The target was the addiction module toxin RelE from Caulobacteraceae, possibly a single domain of it.

Target sequence: MNVIARTALEAFWTRHPAARASLTAWYAVVRHATWASFADLKLTFNSADMVGDGKVVFNVGGNNYRIVGLVGFRAKRVFILWIGTHAEYNRLDVKKL

Starting minibinder sequence: QKSLADLADGLERDLDKDTAYLRFKDLTKAQAKEVAKRAKKLKGFKSSEVERDGDTLVLRIKMSASDASKLILEIMDSEDLQ

The two are predicted to dock like this:
Amino acid sequence: MNVIARTALEAFWTRHPAARASLTAWYAVVRHATWASFADLKLTFNSADMVGDGKVVFNVGGNNYRIVGLVGFRAKRVFILWIGTHAEYNRLDVKKL
Amino acid sequence: QKSLADLADGLERDLDKDTAYLRFKDLTKAQAKEVAKRAKKLKGFKSSEVERDGDTLVLRIKMSASDASKLILEIMDSEDLQ
Repeated sequence: MNVIARTALEAFWTRHPAARASLTAWYAVVRHATWASFADLKLTFNSADMVGDGKVVFNVGGNNYRIVGLVGFRAKRVFILWIGTHAEYNRLDVKKL
Repeated sequence: QKSLADLADGLERDLDKDTAYLRFKDLTKAQAKEVAKRAKKLKGFKSSEVERDGDTLVLRIKMSASDASKLILEIMDSEDLQ
């Protein structure tokens, strides 16, 4: 999958250095994945959830971080909408992303 | 493919104001028209601006944050923009 964009990850781990290893691993997995559907994605990330119209929530670094991504299965693209801590995600209205 | 992979190159959001600022770079004239047309159909559309950058176009869109995500998905998964 083409990830748009790595700079969003870099901005986050500059503020949260402990996240760098987990986010780098997530990026590498997604970059080499070729998911045809959410079912395929869920085989790669079994804790991932579809939260509406192409929005997928990924758990990264165990229970520490969340990524909200738009997944285009036809074009093989993932657009990073939002990255944050678990606590920040609990205060987020994902419908407004 | 590099340019197409970064179509929605700039996204800034103010979720308190329900506003997103989108930038699409490296567009042809046809792509810029199609993206703007799709954006204008969404209720949250506020404005669009096109400028020339060499042989390609840059499209800037101001719209609601929720509709910006819908637009991005439609654009990045569209055959006409790949």

All structures and binding effects described here came from computational prediction, not from experiments.

Round 1 made L15P in the binder's first strand, where the leucine had only grazed target L92, K96 and L97. Predicted binding was essentially unchanged, and the starting design remained the current lead. Proline made no lasting target contact, while binder D6 gained a salt bridge to target R77. The leucine's faint contacts were apparently dispensable in this variant.

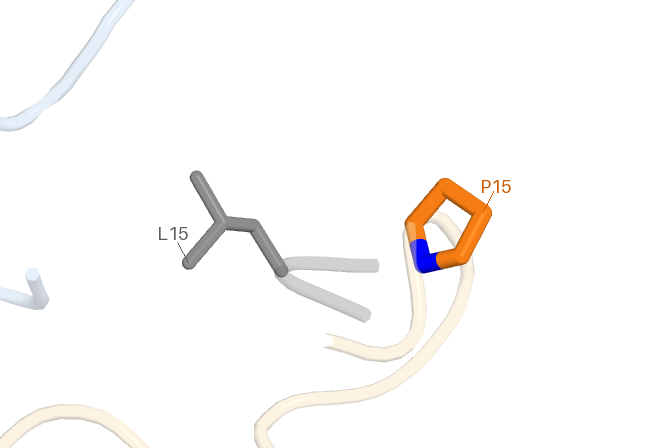
L15P, with the old binder overlaid on the new pose and no target residue near enough to draw; close-ups show old side chains in gray, new ones in orange and target residues in blue. Throughout, dashed lines are the polar contacts of just the one model drawn; the text counts only contacts that most of the models share.

Round 2 tested M76Q in binder helix 3. The methionine had packed against target L70, V71, R77 and F79, with a backbone hydrogen bond to R77. The variant was inferior by the score and could not be placed on the target with confidence. Glutamine is similar in size, but its polar amide probably suited this largely nonpolar patch poorly.

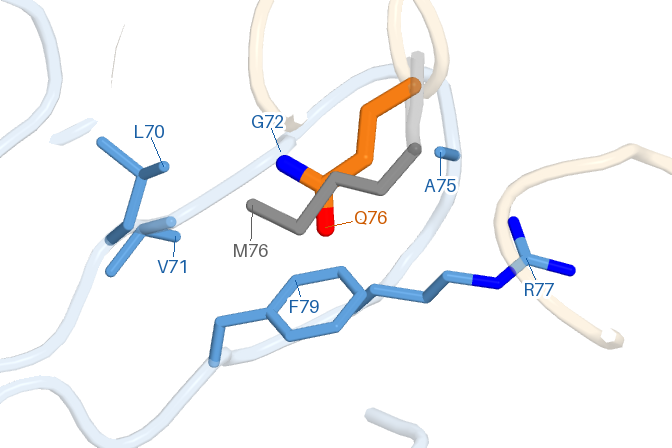
M76Q with target L70, V71, G72, A75, R77 and F79.

In round 3, L11A shortened a binder loop residue that had lightly brushed target F79 and L81. Predicted binding was greatly improved, and the variant became the current lead. Alanine itself only skimmed target I4 and F79, but binder D6 and D9 formed salt bridges with target R77, and D9 hydrogen-bonded to target N2. Removing the bulky leucine may have let helix 1 settle closer to these polar partners.

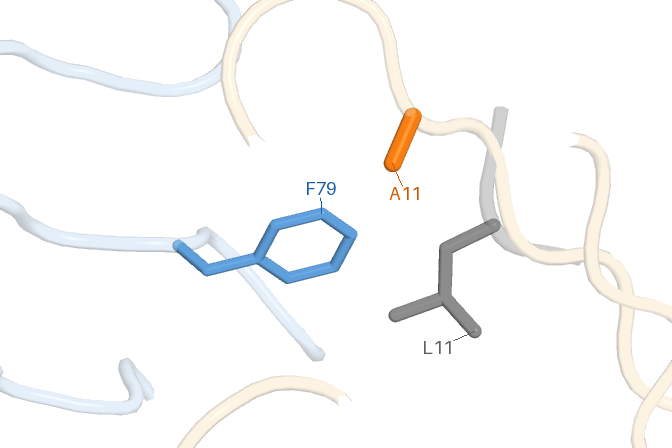
L11A with target F79, the old binder overlaid on the new pose.

Round 4 introduced A65F in binder helix 3, at an alanine in slight contact with target K96 and L97. This was computed to be strongly unfavorable. The phenylalanine found no steady partner, binder D18 stopped packing on target K96, and binder D77 lost a salt bridge to target R74. The ring may have disturbed the fit without adding useful contact.

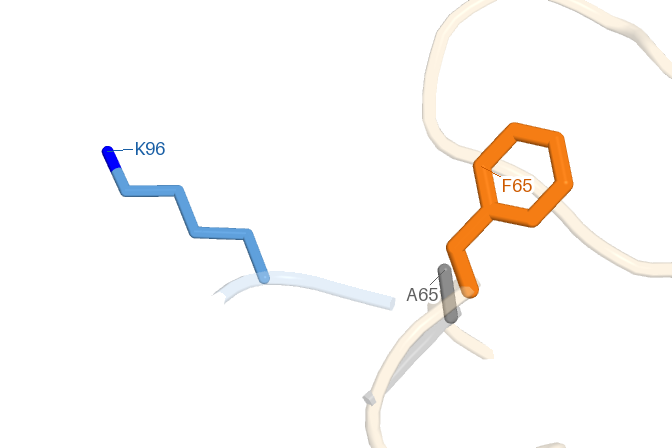
A65F with target K96.

Round 5 made M76E, replacing the binder methionine that lay against target L70, V71, R77 and F79. The mutation was predicted to be highly damaging, and no reliable pose emerged. Despite the nearby target R77, burying a carboxylate among nonpolar side chains was probably too costly.

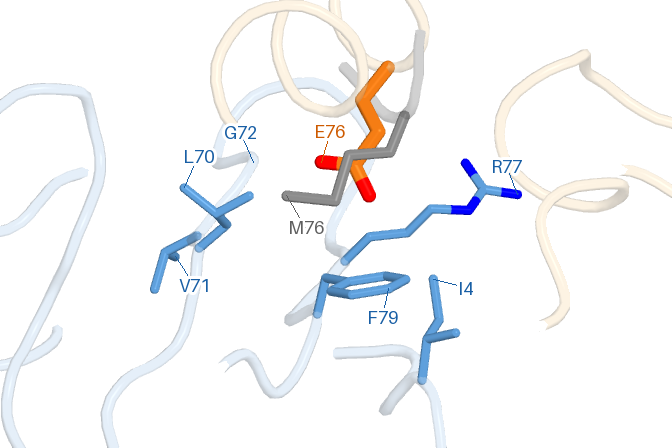
M76E overlaid on the current lead's pose, with target I4, L70, V71, G72, R77 and F79.

In round 6, A5L enlarged a residue of binder helix 1 that had just reached target A75 and R77. Predicted binding was reduced. Leucine did pack on both, but binder D18 lost its salt bridge to target K96, and binder S69 and M76 lost packing on target L70 and V71, respectively. The local gain seems to have cost fit elsewhere.

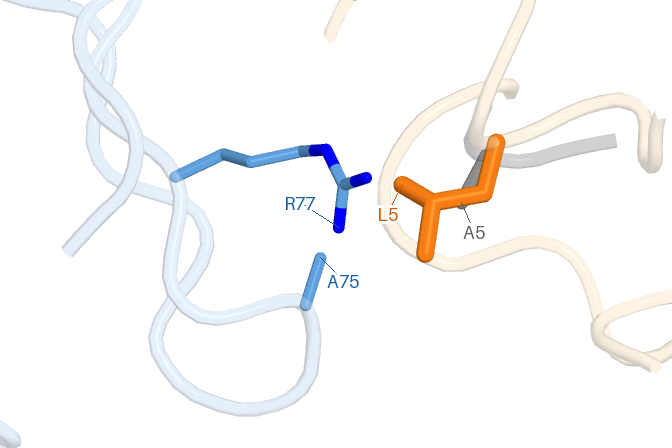
A5L with target A75 and R77.

Round 7 combined S66D, S69M and M76W in binder helix 3. S66 had grazed target K95 and L97, S69 had packed on target L70 and hydrogen-bonded to the L97 backbone, and M76 had rested on target L70, V71, R77 and F79. The combination was far inferior by the score. The aspartate made no steady contact, while the methionine and tryptophan each packed against several target residues. However, the hydrogen bond from position 69 vanished, as did packing of binder R13 on target L81 and binder I72 on target F79. The added bulk may have displaced neighbors, though no single mutation could be blamed.

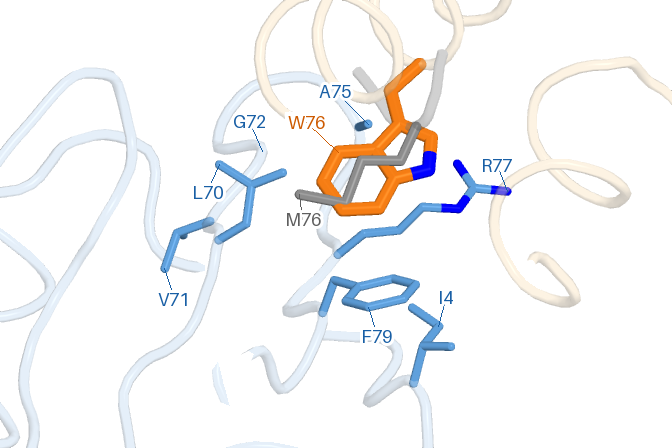
M76W with target I4, L70, V71, G72, A75, R77 and F79.

Round 8 tried A8V in binder helix 1, where alanine had made only glancing contact with target I4 and F79. The mutation was predicted to be advantageous and joined L11A in the current lead. Valine packed against both residues, although a few contacts elsewhere dropped away. Its two extra methyl groups probably filled a small gap over this hydrophobic surface.

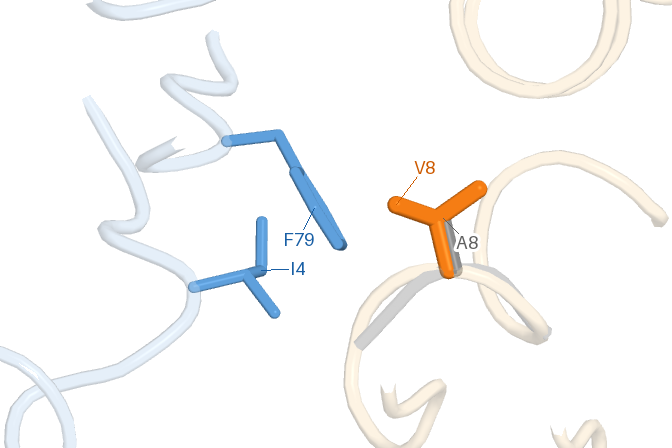
A8V with target I4 and F79.

Round 9 made A68G in binder helix 3, at a position with no steady target contact. Predicted binding was sharply reduced. Glycine also stayed clear of the target, yet binder V8 lost target I4, and binder D9 lost its bonds to target N2 and R77. The effect was presumably indirect, since glycine tends to destabilize helices and may have loosened the binder's fold.

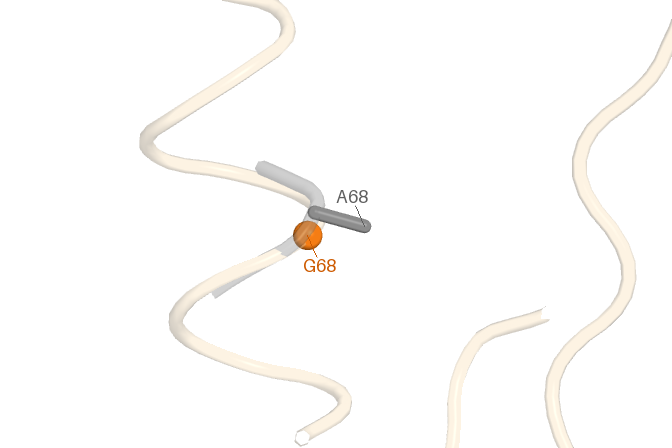
A68G, with no target residue near enough to draw.

In round 10, D9S replaced the aspartate in binder helix 1 that had hydrogen-bonded to target N2 and formed a salt bridge with target R77. It was computed to be unfavorable. Serine only brushed target N2 and I4, and probably lacked the charge and reach to maintain the aspartate's two interactions.

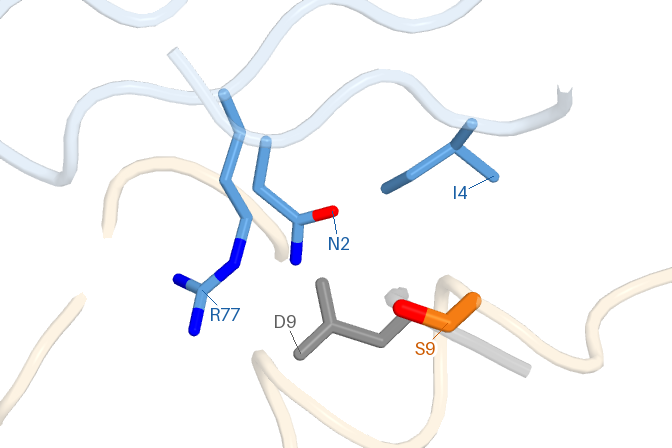
D9S with target N2, I4 and R77.

Round 11 reversed a charge in binder helix 3 with K70E, where the lysine had marginally contacted target D53. The mutation was predicted to be tolerated, with no real gain, so the current lead stayed. Glutamate made no lasting contact. The lysine was probably too loosely associated with target D53 for its charge to matter much.

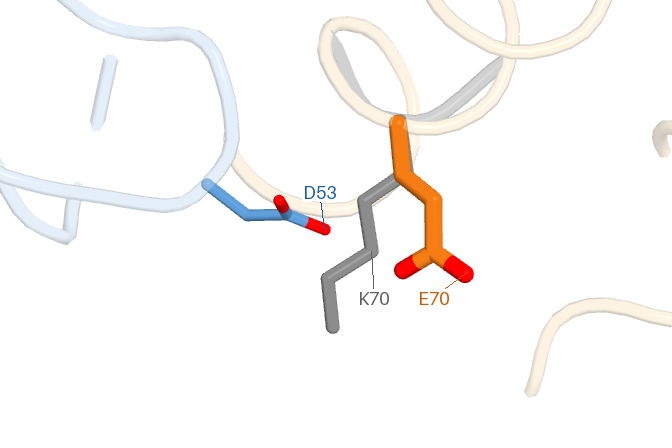
K70E with target D53.

Round 12 brought together R13M in the binder's first strand with S69M and M76I in helix 3. R13 had packed on target F79 and L81 and hydrogen-bonded to the L81 backbone. S69 had packed on target L81 and bonded to the L97 backbone, while M76 had lain against target L70 and R77. Predicted binding was severely reduced, and the pose was too uncertain to interpret. Removing two hydrogen-bonding side chains may have contributed, as may the stiffer, branched isoleucine, but their effects could not be separated.

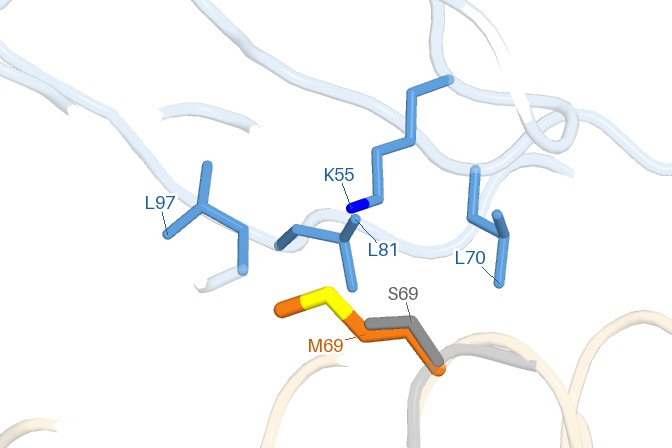
S69M overlaid on the current lead's pose, with target K55, L70, L81 and L97.

Round 13 made D16V in the binder's first strand, D77E in helix 3 and E79D in the following loop. D16 had no steady target contact, D77 had a backbone hydrogen bond to target R74, and E79 had barely reached that arginine. The variant was superior by the score, and all three mutations entered the current lead. The valine stayed off the target. Binder E77 kept the backbone bond, packed on target G72 and R74, and hydrogen-bonded to the backbone of target F73, R74 and A75. Binder D79 formed a salt bridge with target R74. The two acids plausibly fitted this loop better at their new lengths, although no mutation was tested alone.

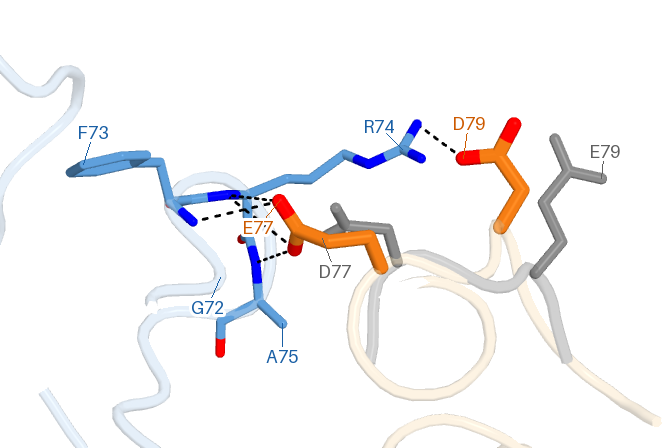
D77E and E79D with target G72, F73, R74 and A75.

Round 14 combined the binder mutations D9M, L15I and E77K. D9 had bonded to target N2 and R77, L15 had grazed target K96 and L97, and E77 had engaged the target from G72 to A75. Together they were computed to be very unfavorable. Methionine packed on target N2 and I4 without the polar bonds, isoleucine skimmed target L97, and lysine made no steady contact. Binder D79 also lost its salt bridge to target R74. Stripping two acids from an arginine-bearing surface was the likeliest cause.

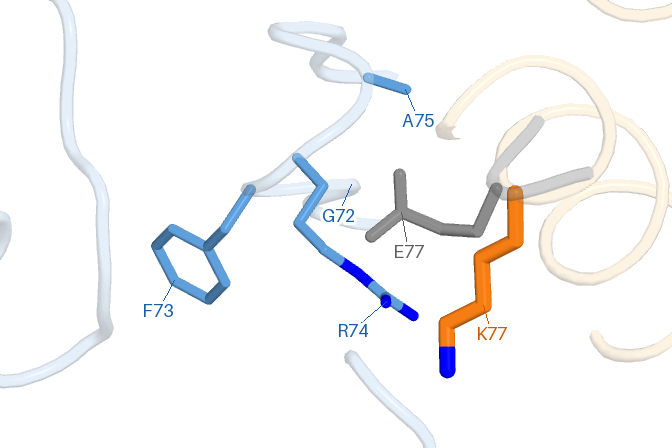
E77K with target G72, F73, R74 and A75.

In round 15, the binder received V8L, R13M and A65Y. V8 had packed on target F79, R13 had packed on target F79 and L81 and bonded to the L81 backbone, and A65 had brushed target K96 and L97. The set was predicted to be severely damaging. Leucine shifted to target I4, methionine kept the arginine's packing but not its hydrogen bond, and tyrosine packed on target L81 and L97. Binder D18 lost its hold on target K96. As with A65F, an aromatic ring may have crowded this edge, though the other mutations could also have contributed.

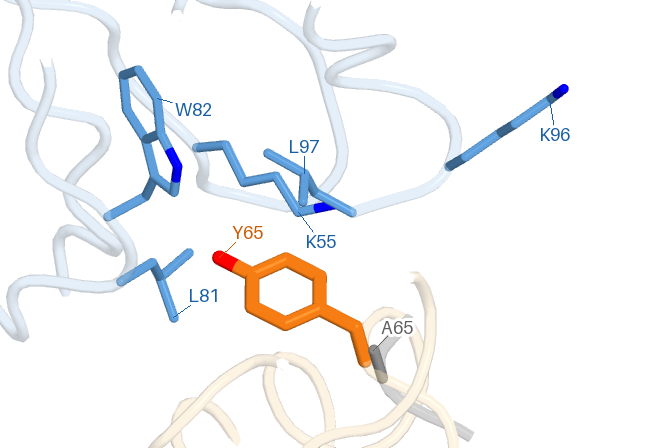
A65Y with target K55, L81, W82, K96 and L97.

Round 16 tested L15A on the binder strand, where leucine had lightly contacted target K96 and L97. The result was much inferior by the score. Alanine made no steady contact, binder D9 lost target N2 and R77, and binder R13 lost target F79. This suggested an indirect shift in the fit, but the contacts did not explain why proline had been tolerated here in the starting design.

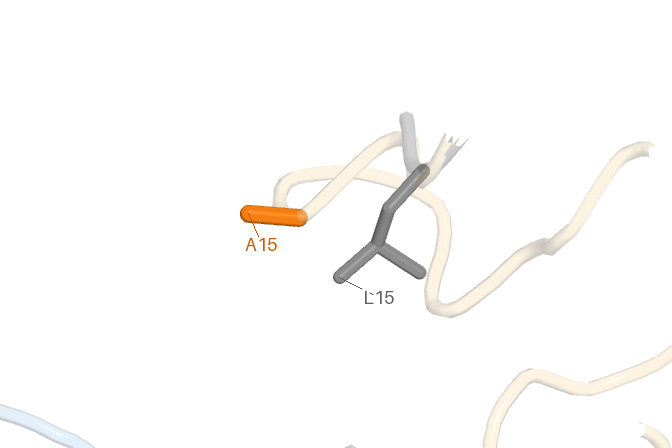
L15A, with the old binder overlaid on the new pose and no target residue near enough to draw.

Round 17 placed S69G, L73F and E77R in binder helix 3. S69 had packed on target L70 and L81 and bonded to the L97 backbone. L73 had skimmed target D53, G54, L70 and V71, and E77 had held the target loop around R74. Predicted binding was greatly reduced, with no trustworthy pose. Possible causes included a helix weakened by glycine, crowding by phenylalanine, and repulsion between the new arginine and target R74.

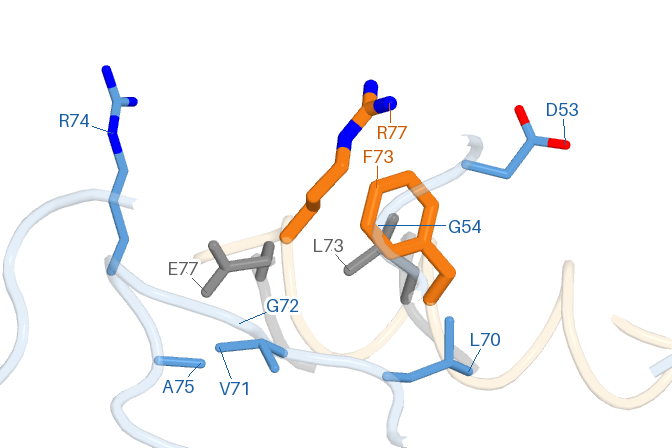
E77R and L73F with target D53, G54, L70, V71, G72, R74 and A75.

Round 18 altered binder helix 1 with A5V, D6Y and V8L. A5 had grazed target R77, D6 had formed a salt bridge with it, and V8 had packed on target F79. This combination was computed to be strongly unfavorable. Valine packed on target I4 and F79, tyrosine on I4, and leucine on F79. The salt bridge from position 6 disappeared, as did the bonds from binder D9 to target N2 and R77. The extra hydrophobic contact apparently did not make up for that polar network.

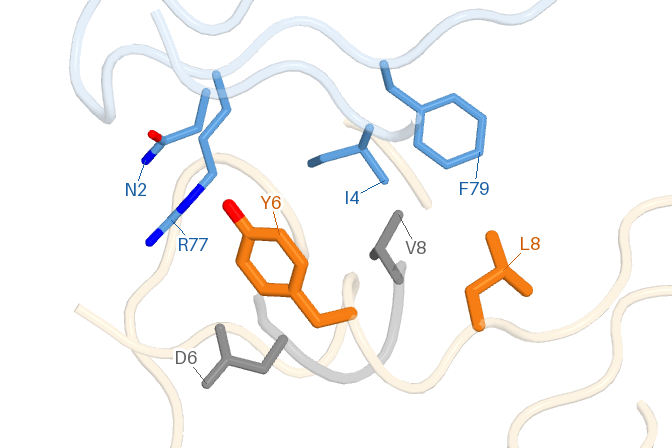
D6Y and V8L with target N2, I4, R77 and F79, the old binder overlaid on the new pose.

Round 19 made the binder mutations A5Y, R13F and M76K. A5 had just reached target R77, R13 had packed on target F79 and L81 and bonded to the L81 backbone, and M76 had packed on target L70, G72 and R77. The variant was predicted to be highly damaging and could not be confidently positioned. A charge at position 76 was a likely liability, as with M76E, but either aromatic residue may also have been responsible.

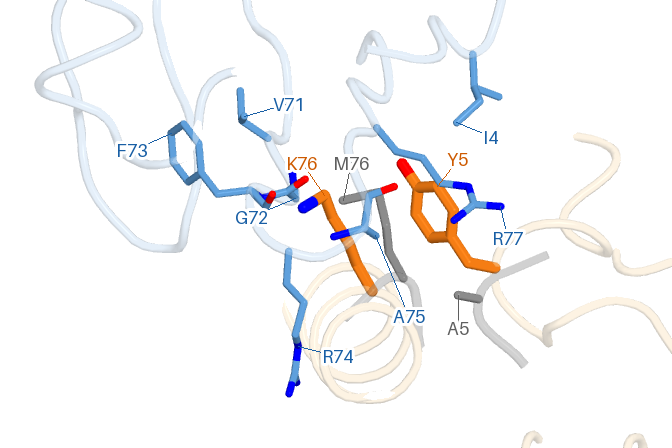
M76K and A5Y overlaid on the current lead's pose, with target I4, V71, G72, F73, R74, A75 and R77.

The best design overall came from round 13 and carried A8V, L11A, D16V, D77E and E79D. It was far superior to the starting design by the score, and its interface was predicted with confidence.

Final minibinder sequence: QKSLADLVDGAERDLVKDTAYLRFKDLTKAQAKEVAKRAKKLKGFKSSEVERDGDTLVLRIKMSASDASKLILEIMESDDLQ

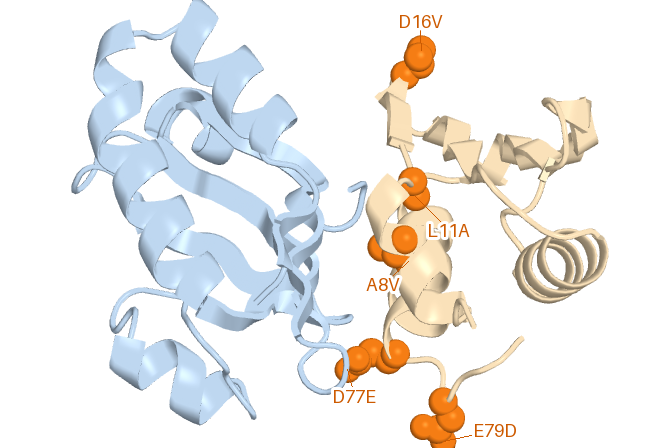
The final complex, with the target in pale blue, the binder in pale orange and side chains that differ from the start as orange spheres.

The predictions favored a binder that covered the target's hydrophobic strand residues L70, F79 and L81 with moderately sized nonpolar side chains: valine at binder position 8, isoleucine at 72 and methionine at 76. Around that patch, they favored acids facing the target's basic residues. Binder D6 and D9 paired with target R77, with D9 also bonding to target N2. Binder D18 paired with target K96, and binder E77 and D79 held the loop around target R74. Binder R13 and S69 added hydrogen bonds to the backbone of target L81 and L97, respectively, although neither was mutated alone.

The predictions also favored keeping alanine at binder positions 5, 11, 65 and 68, and leucine over alanine at 15, while position 70 accepted either charge. They argued against polar or charged residues at 76, glycine in helix 3, loss of the acid at 9, and larger side chains at 5 and 65. Every combination that put a basic residue at 77 or traded an arginine-facing acid for a hydrophobic residue was computed to be unfavorable. Added packing was favored only when the main polar contacts survived.